Student: This site on a Fido domain-containing protein from Nitrosopumilales mixes greasy helical surfaces with polar and charged side chains. How does a minibinder cover the first without leaving the second short of partners?

The target sequence is: MIMSFFDGVLTPMDIIVVNRQFCEQLDEPYGLDDPEKLQEIVNEINSYNHLDDKEKAIQKACCLMAGLVFDQPFKNGNKRTSVAISLLLMRIHNYDIKGYKQEEKQKIFYELLENTMMKMEGDKTIRTDIEKFLRENITTI

The starting binder is: MTKEERKEALEEAAELLDEGEETGNYEKFAKKALKYLRKKGVSPADFVVFFFYYERGDKESREKFIDQ

Here is the predicted structure of the unmutated complex.
Amino acid sequence: MIMSFFDGVLTPMDIIVVNRQFCEQLDEPYGLDDPEKLQEIVNEINSYNHLDDKEKAIQKACCLMAGLVFDQPFKNGNKRTSVAISLLLMRIHNYDIKGYKQEEKQKIFYELLENTMMKMEGDKTIRTDIEKFLRENITTI
Amino acid sequence: MTKEERKEALEEAAELLDEGEETGNYEKFAKKALKYLRKKGVSPADFVVFFFYYERGDKESREKFIDQ
Repeated sequence: MIMSFFDGVLTPMDIIVVNRQFCEQLDEPYGLDDPEKLQEIVNEINSYNHLDDKEKAIQKACCLMAGLVFDQPFKNGNKRTSVAISLLLMRIHNYDIKGYKQEEKQKIFYELLENTMMKMEGDKTIRTDIEKFLRENITTI
Repeated sequence: MTKEERKEALEEAAELLDEGEETGNYEKFAKKALKYLRKKGVSPADFVVFFFYYERGDKESREKFIDQ
């Protein structure tokens, strides 16, 4: 079936198939080490479906990036998967990250995600640093 | 599906996404792109990975991915 995050109900399978494709493309082994965490992330993303489009874009992307990058439910490809799906989710709601194609912006963004990955359990900045970046850089398409 | 057919399908999907950006109706054209790719036999996962490289401007990775 189809990706269902066009105002529908996102499923863990929607994320899994993207992660598998990244793993195959990069010749890295696929593994889902924490399927329960992935389900929790998906449930939270879907809980934002009542918000307006701007807040949906911000909250869904923040949840996915923080969840996949910090909690790492997959063996490989958590960061790529989170970015790819987050960018698409934002675009579906008619939003983008200002200047994303610029190398300097990509470096800043990926450094933010690397820092998130290295934070300690319970650090509230895991979510708030990503949300701040999105709010500072979100633009309409 | 041949490599060439897959490439053409993904490039057509990218053009639909471009139209969504130009018109301000990304949801409409993204749905069209996914529906089109489904009919051609291109998986949604292939599209999302292609989209990732397209959005980054990573032409080399995009071309390698298309040609697999």

Tutor: Each substitution tests that balance. All structures and binding effects here are computed rather than measured, and may be mistaken.

Student: Binder Ala45 touches target Val17 and Gln21, Glu55 forms a salt bridge with target Arg91, and Arg56 hydrogen-bonds to target Gln106 and Tyr110. Does Ala45Thr + Glu55Gln + Arg56Asn strengthen binding?

Tutor: No, predicted binding weakens. Thr45 adds target Val18 and Asn56 bonds to target Tyr100 and Tyr110, but neutral Gln55 gives up the salt bridge, a plausible cost.

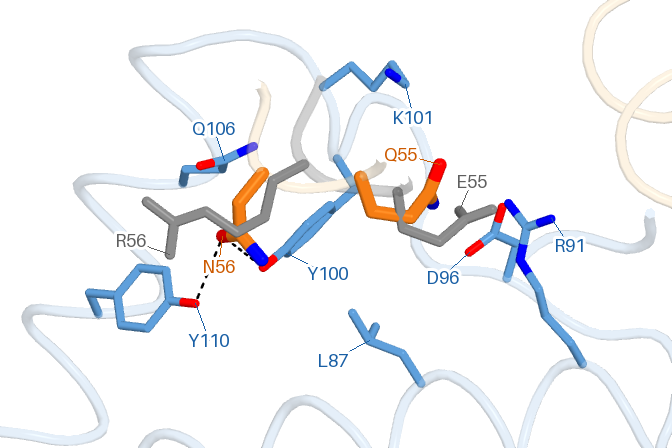
Arg56Asn and Glu55Gln near target Arg91, Tyr100 and Tyr110, with old side chains gray, new ones orange and target residues blue. Throughout, dashed lines are the polar contacts of just the one model drawn; the text follows the consensus of the predictions, so the two can differ.

Student: Binder Val48 rests against target Val18 and Ala84. How does Val48Ala alter the interaction?

Tutor: It is greatly enhanced in the prediction, and this becomes the best design so far. Ala48 keeps both partners while the binder shifts, bringing its Glu21 and Tyr26 against target Lys101 and its Glu27 to the backbone of target Gly99. The smaller side chain probably lets the helix settle differently.

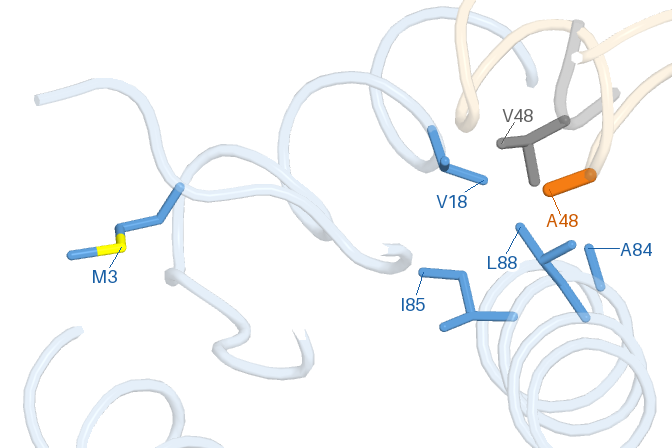
Val48Ala beside target Val18 and Ala84.

Student: Binder Glu55 pairs with target Arg91, Arg56 touches target Tyr110, and Gln68 bonds to target Gln21 and Gln25. Is Glu55Ile + Arg56Val + Gln68Val tighter or looser?

Tutor: Much looser, as modelled. The binder docks differently, with Ile55 and Val56 against target Ala84 and Val68 disengaged. Hydrocarbon side chains cannot replace the salt bridge or Gln68's hydrogen bonds, which may explain it.

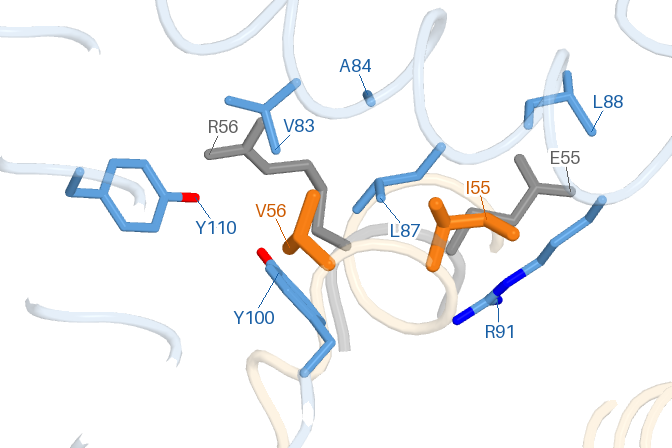
Glu55Ile and Arg56Val near target Ala84 and Arg91, with the old binder overlaid on the new pose.

Student: Binder Leu34 contacts target Arg91, Phe51 grazes it, and Gln68 bonds to target Gln21 and Gln25. How would you rate Leu34Ile + Phe51Tyr + Gln68Met?

Tutor: Strongly negative for predicted affinity. Ile34 moves to target Phe6, Tyr51 bonds to target Arg91, and Met68 makes no hydrogen bonds. The binder slides, losing its Glu21, Tyr26 and Glu27 contacts around target Gly99 and Lys101, which likely outweighs the new bond.

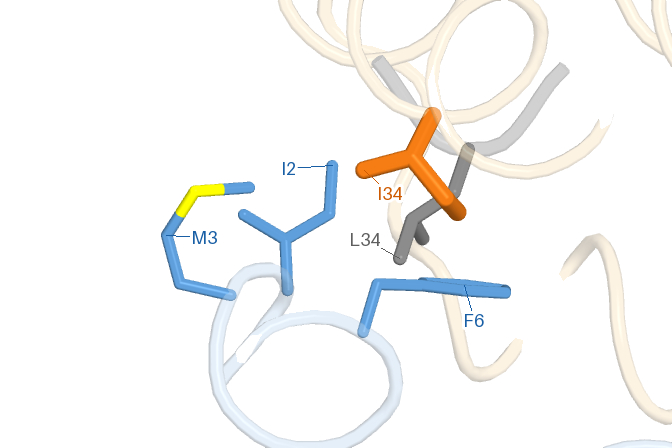
Leu34Ile near target Met3 and Phe6, with the old binder overlaid on the new pose.

Student: Binder Glu15 has no lasting target contact. Is Glu15Lys better, worse or a tie?

Tutor: A predicted tie, so Glu15 stays. Lys15 also finds no partner, so the charge reversal is probably too remote to matter.

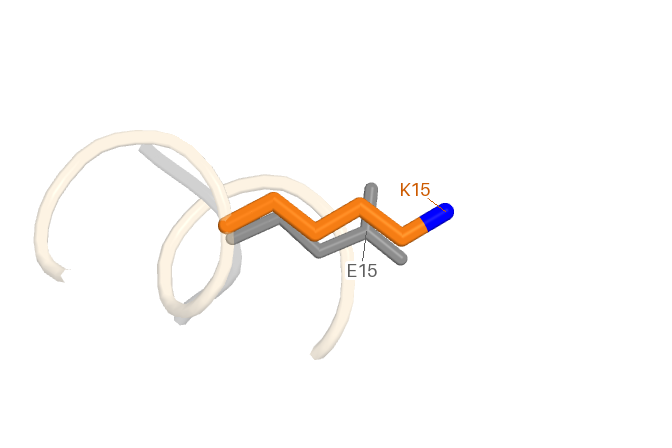
Glu15Lys, with no target residue near enough to draw.

Student: Binder Glu27 bonds to target Gly99, Arg38 touches target Phe6, and Glu55 pairs with target Arg91. What is your verdict on Glu27Gln + Arg38Gly + Glu55Leu?

Tutor: Very unfavourable; expected binding drops sharply. The binder shifts, Gln27 bonds to target Asn94 instead, Gly38 touches nothing, and Leu55 lies against target Leu87 and Arg91. Removing both acids probably loosens the polar anchoring.

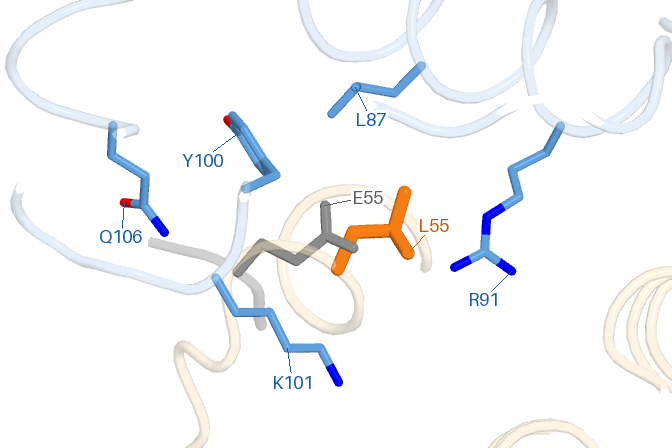
Glu55Leu near target Leu87 and Arg91.

Student: Binder Pro44 meets target Phe5 and Phe6, Phe52 nestles among target Phe22, Arg80, Val83 and Ala84, and Phe65 touches target Gln25. Does Pro44Ile + Phe52Glu + Phe65Thr strengthen the hold?

Tutor: No, predicted binding is far weaker. No reliable docking arrangement emerges, so the new contacts are unknown. Putting a charge into Phe52's largely greasy pocket is my suspect, though it is not tested alone.

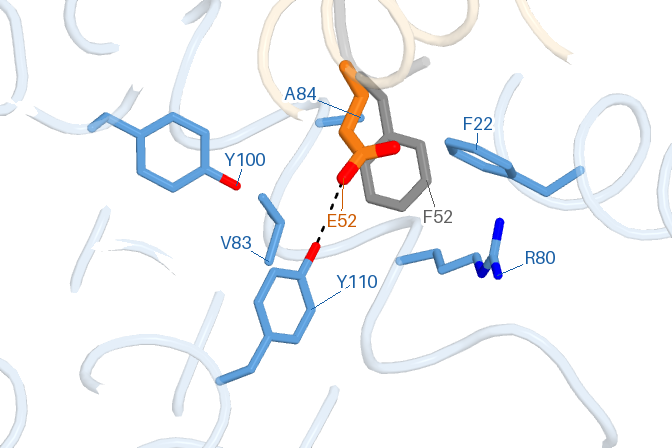
Phe52Glu with target Phe22, Arg80, Val83 and Ala84.

Student: Binder Glu27 bonds to target Gly99, Glu55 pairs with target Arg91, and Arg56 touches target Tyr110. What does Glu27Tyr + Glu55Ile + Arg56Met do to the interaction?

Tutor: It is greatly diminished in the model. The binder shifts: Tyr27 finds target Ile92, Ile55 target Leu87, and Met56 target Tyr100 and Tyr110. This nonpolar packing apparently cannot repay the acids' lost bonds.

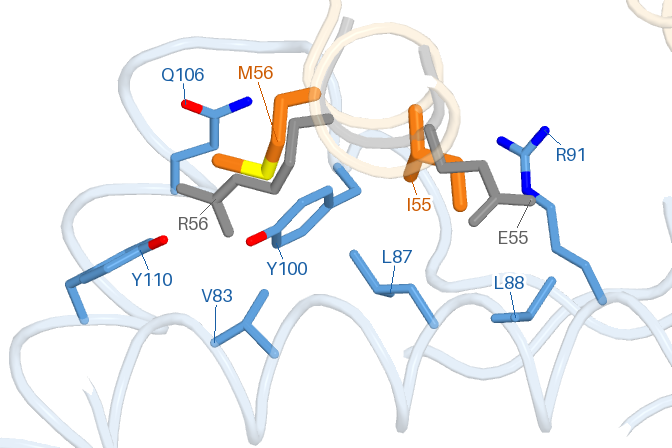
Glu55Ile and Arg56Met near target Arg91, Tyr100 and Tyr110, with the old binder overlaid on the new pose.

Student: Besides binder Glu27's bond to target Gly99, Phe65 touches target Gln25, and Gln68 bonds to target Gln21 and Gln25. Does Glu27Arg + Phe65Tyr + Gln68His bind more tightly or loosely?

Tutor: Far more loosely, by prediction. Tyr65 bonds to target Gln21, but His68 makes only glancing contact and Arg27 none that lasts. Binder Lys31 also loses its bond to target Ile141, so that edge may be lifting.

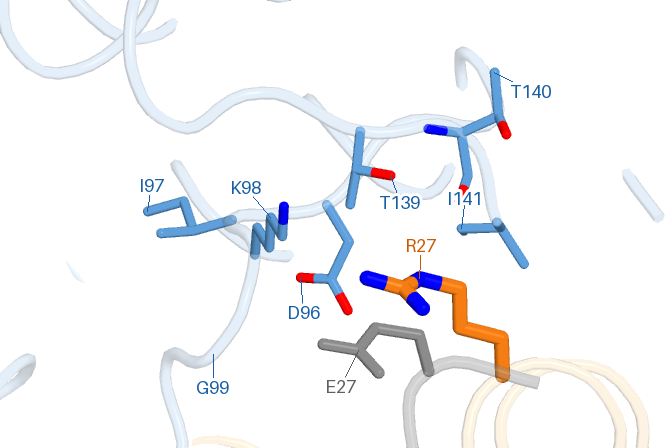
Glu27Arg near target Asp96, Gly99 and Ile141.

Student: Binder Pro44 touches target Phe5 and Phe6, Phe47 target Phe6 and Leu88, and Tyr53 target Phe22 and Gln25. Is Pro44Ala + Phe47Glu + Tyr53Phe positive, negative or null?

Tutor: Positive for predicted affinity, and all three carry forward. Ala44 keeps its partners, Glu47 retains only target Leu88, and Phe53 adds target Leu26. Shedding the hydroxyl may suit that greasy patch, but the credit cannot be separated.

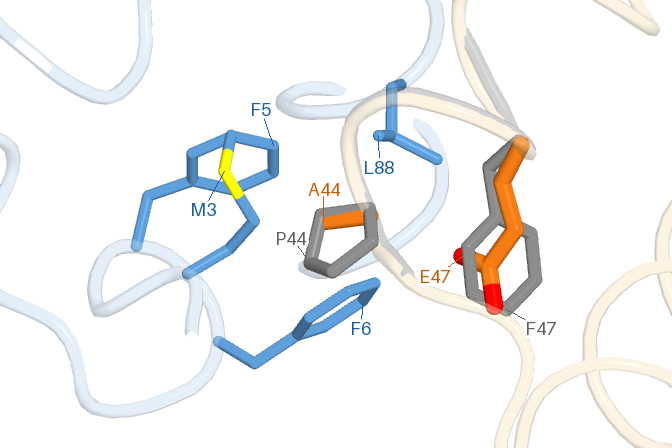
Pro44Ala and Phe47Glu near target Phe5, Phe6 and Leu88.

Student: Binder Leu34 now touches target Leu88 and Arg91, Ala48 target Ala84, and Phe53 target Phe22, Gln25 and Leu26. Better, worse or tie for Leu34Lys + Ala48Gly + Phe53Trp?

Tutor: Much worse, as computed. Trp53 keeps its partners and bonds to target Gln25, but Lys34 and Gly48 hardly reach the target. Lysine brings like charge near target Arg91, and glycine removes packing and favours helices less; either could hurt.

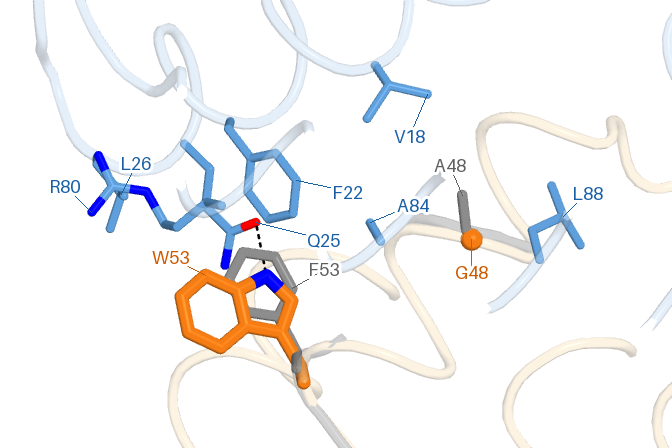
Phe53Trp and Ala48Gly near target Phe22, Gln25 and Ala84.

Student: Binder Arg38 brushes target Phe6 and Ile92, Glu47 touches target Leu88, and Val49 target Phe22. Your verdict on Arg38Met + Glu47Ile + Val49Ile?

Tutor: Favourable; predicted binding rises, making this the best design so far. Met38 settles on target Phe6, Ile47 only skims the surface, and Ile49 spans target Val18, Gln21 and Phe22. Together they plausibly match these nonpolar surfaces better.

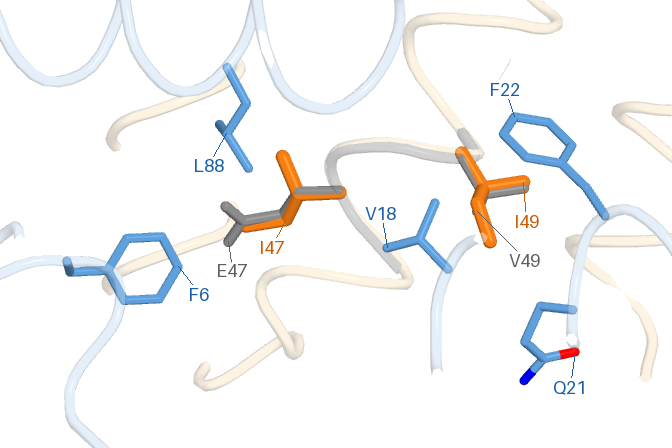
Val49Ile and Glu47Ile near target Val18, Phe22 and Leu88.

Student: Binder Phe53 covers target Phe22, Gln25 and Leu26, Arg56 contacts target Gln106 and Tyr110, and Asp67 has no steady partner. Does Phe53Trp + Arg56Asp + Asp67Asn strengthen binding?

Tutor: No, predicted binding stays roughly level, and these are not kept. Trp53 preserves the packing and bonds to target Gln25, Asp56 bonds to target Tyr100 and Tyr110, and Asn67 stays free. This suggests that tryptophan alone does not explain the earlier loss.

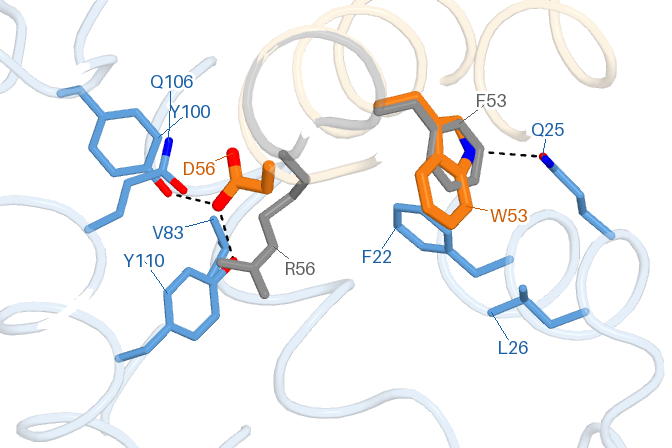
Phe53Trp and Arg56Asp near target Phe22, Gln25, Tyr100 and Tyr110.

Student: Binder Ala48 sits on target Ala84, Phe53 on target Phe22, Gln25 and Leu26, and Lys64 on target Gln25. How does Ala48Val + Phe53Gln + Lys64His change the interaction?

Tutor: The model has it sharply diminished. Val48 touches more, including target Ile85 and Leu88, while Gln53 keeps only a bond to target Gln25 and His64 disengages. Valine may prop the helices apart just as the aromatic cover disappears.

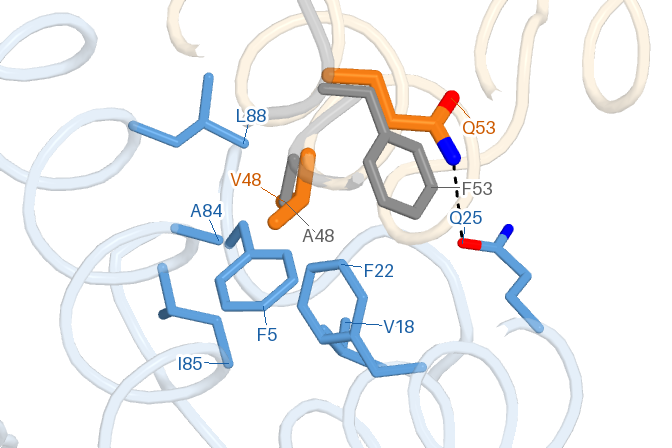
Ala48Val and Phe53Gln near target Phe22, Gln25 and Ala84.

Student: Binder Ile47 skims target Phe6 and Leu88, Phe53 covers the target's Phe22 patch, and Glu55 pairs with target Arg91. Tighter or looser with Ile47Leu + Phe53Ala + Glu55Arg?

Tutor: Much looser, in the prediction. Leu47 meets target Leu88, but Ala53 loses contact. Arg55 pairs with target Asp96 yet sits near target Arg91's positive charge. Repulsion and the uncovered patch probably both contribute.

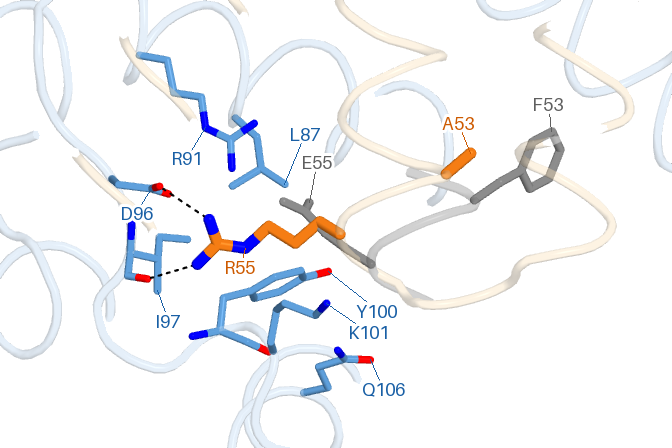
Glu55Arg and Phe53Ala, with target Arg91, Asp96 and Tyr100.

Student: Binder Glu21 forms a salt bridge with target Lys101, Met38 touches target Phe6, and Asp46 grazes target Gln21. How do you rate Glu21Gly + Met38Ile + Asp46Ser?

Tutor: Null, most likely, for predicted affinity, so none is kept. Ile38 and Ser46 retain the same contacts, while Gly21 loses the salt bridge. That pair may be too solvent-exposed to contribute much.

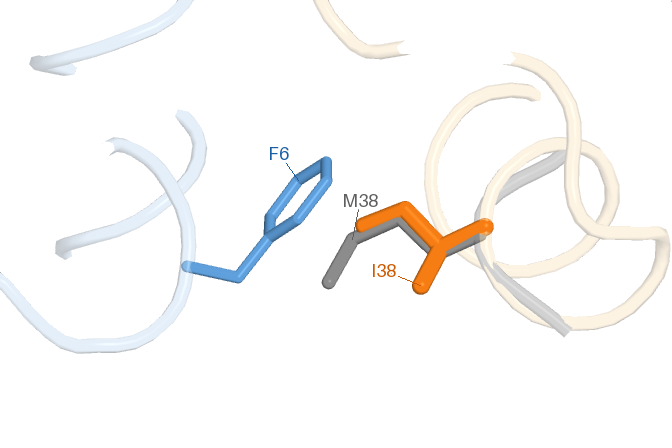
Met38Ile beside target Phe6.

Student: Which design is best overall, and what does this target want?

Tutor: The best carries Arg38Met + Pro44Ala + Phe47Ile + Val48Ala + Val49Ile + Tyr53Phe. It is predicted to bind far better than the start, with a confidently modelled interface.

Its sequence is: MTKEERKEALEEAAELLDEGEETGNYEKFAKKALKYLMKKGVSAADIAIFFFFYERGDKESREKFIDQ

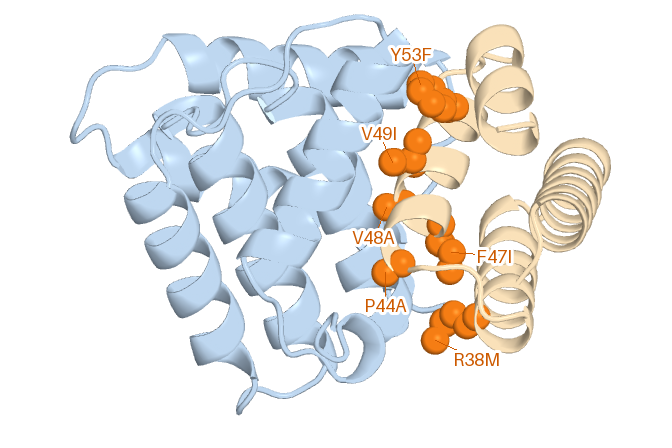
The final complex, with the target pale blue, the binder pale orange and side chains changed from the start as orange spheres.

Tutor: The predictions favour a snug hydrophobic core on the binder's third helix: small Ala48 against target Ala84, Ile49 and Phe52 around target Phe22, and an aromatic at 53 reaching target Leu26. Binder Leu34 covers target Leu88, and a nonpolar residue at 38 suits target Phe6.

At the rim, they favour binder Glu55 facing target Arg91 and Glu27 at the backbone of target Gly99, while binder positions 15, 21 and 56 look more forgiving. They argue against replacing those two acids, putting charge at 52, removing the ring at 53, or using valine or glycine at 48. Of these warnings, only the one about valine rests on an isolated substitution.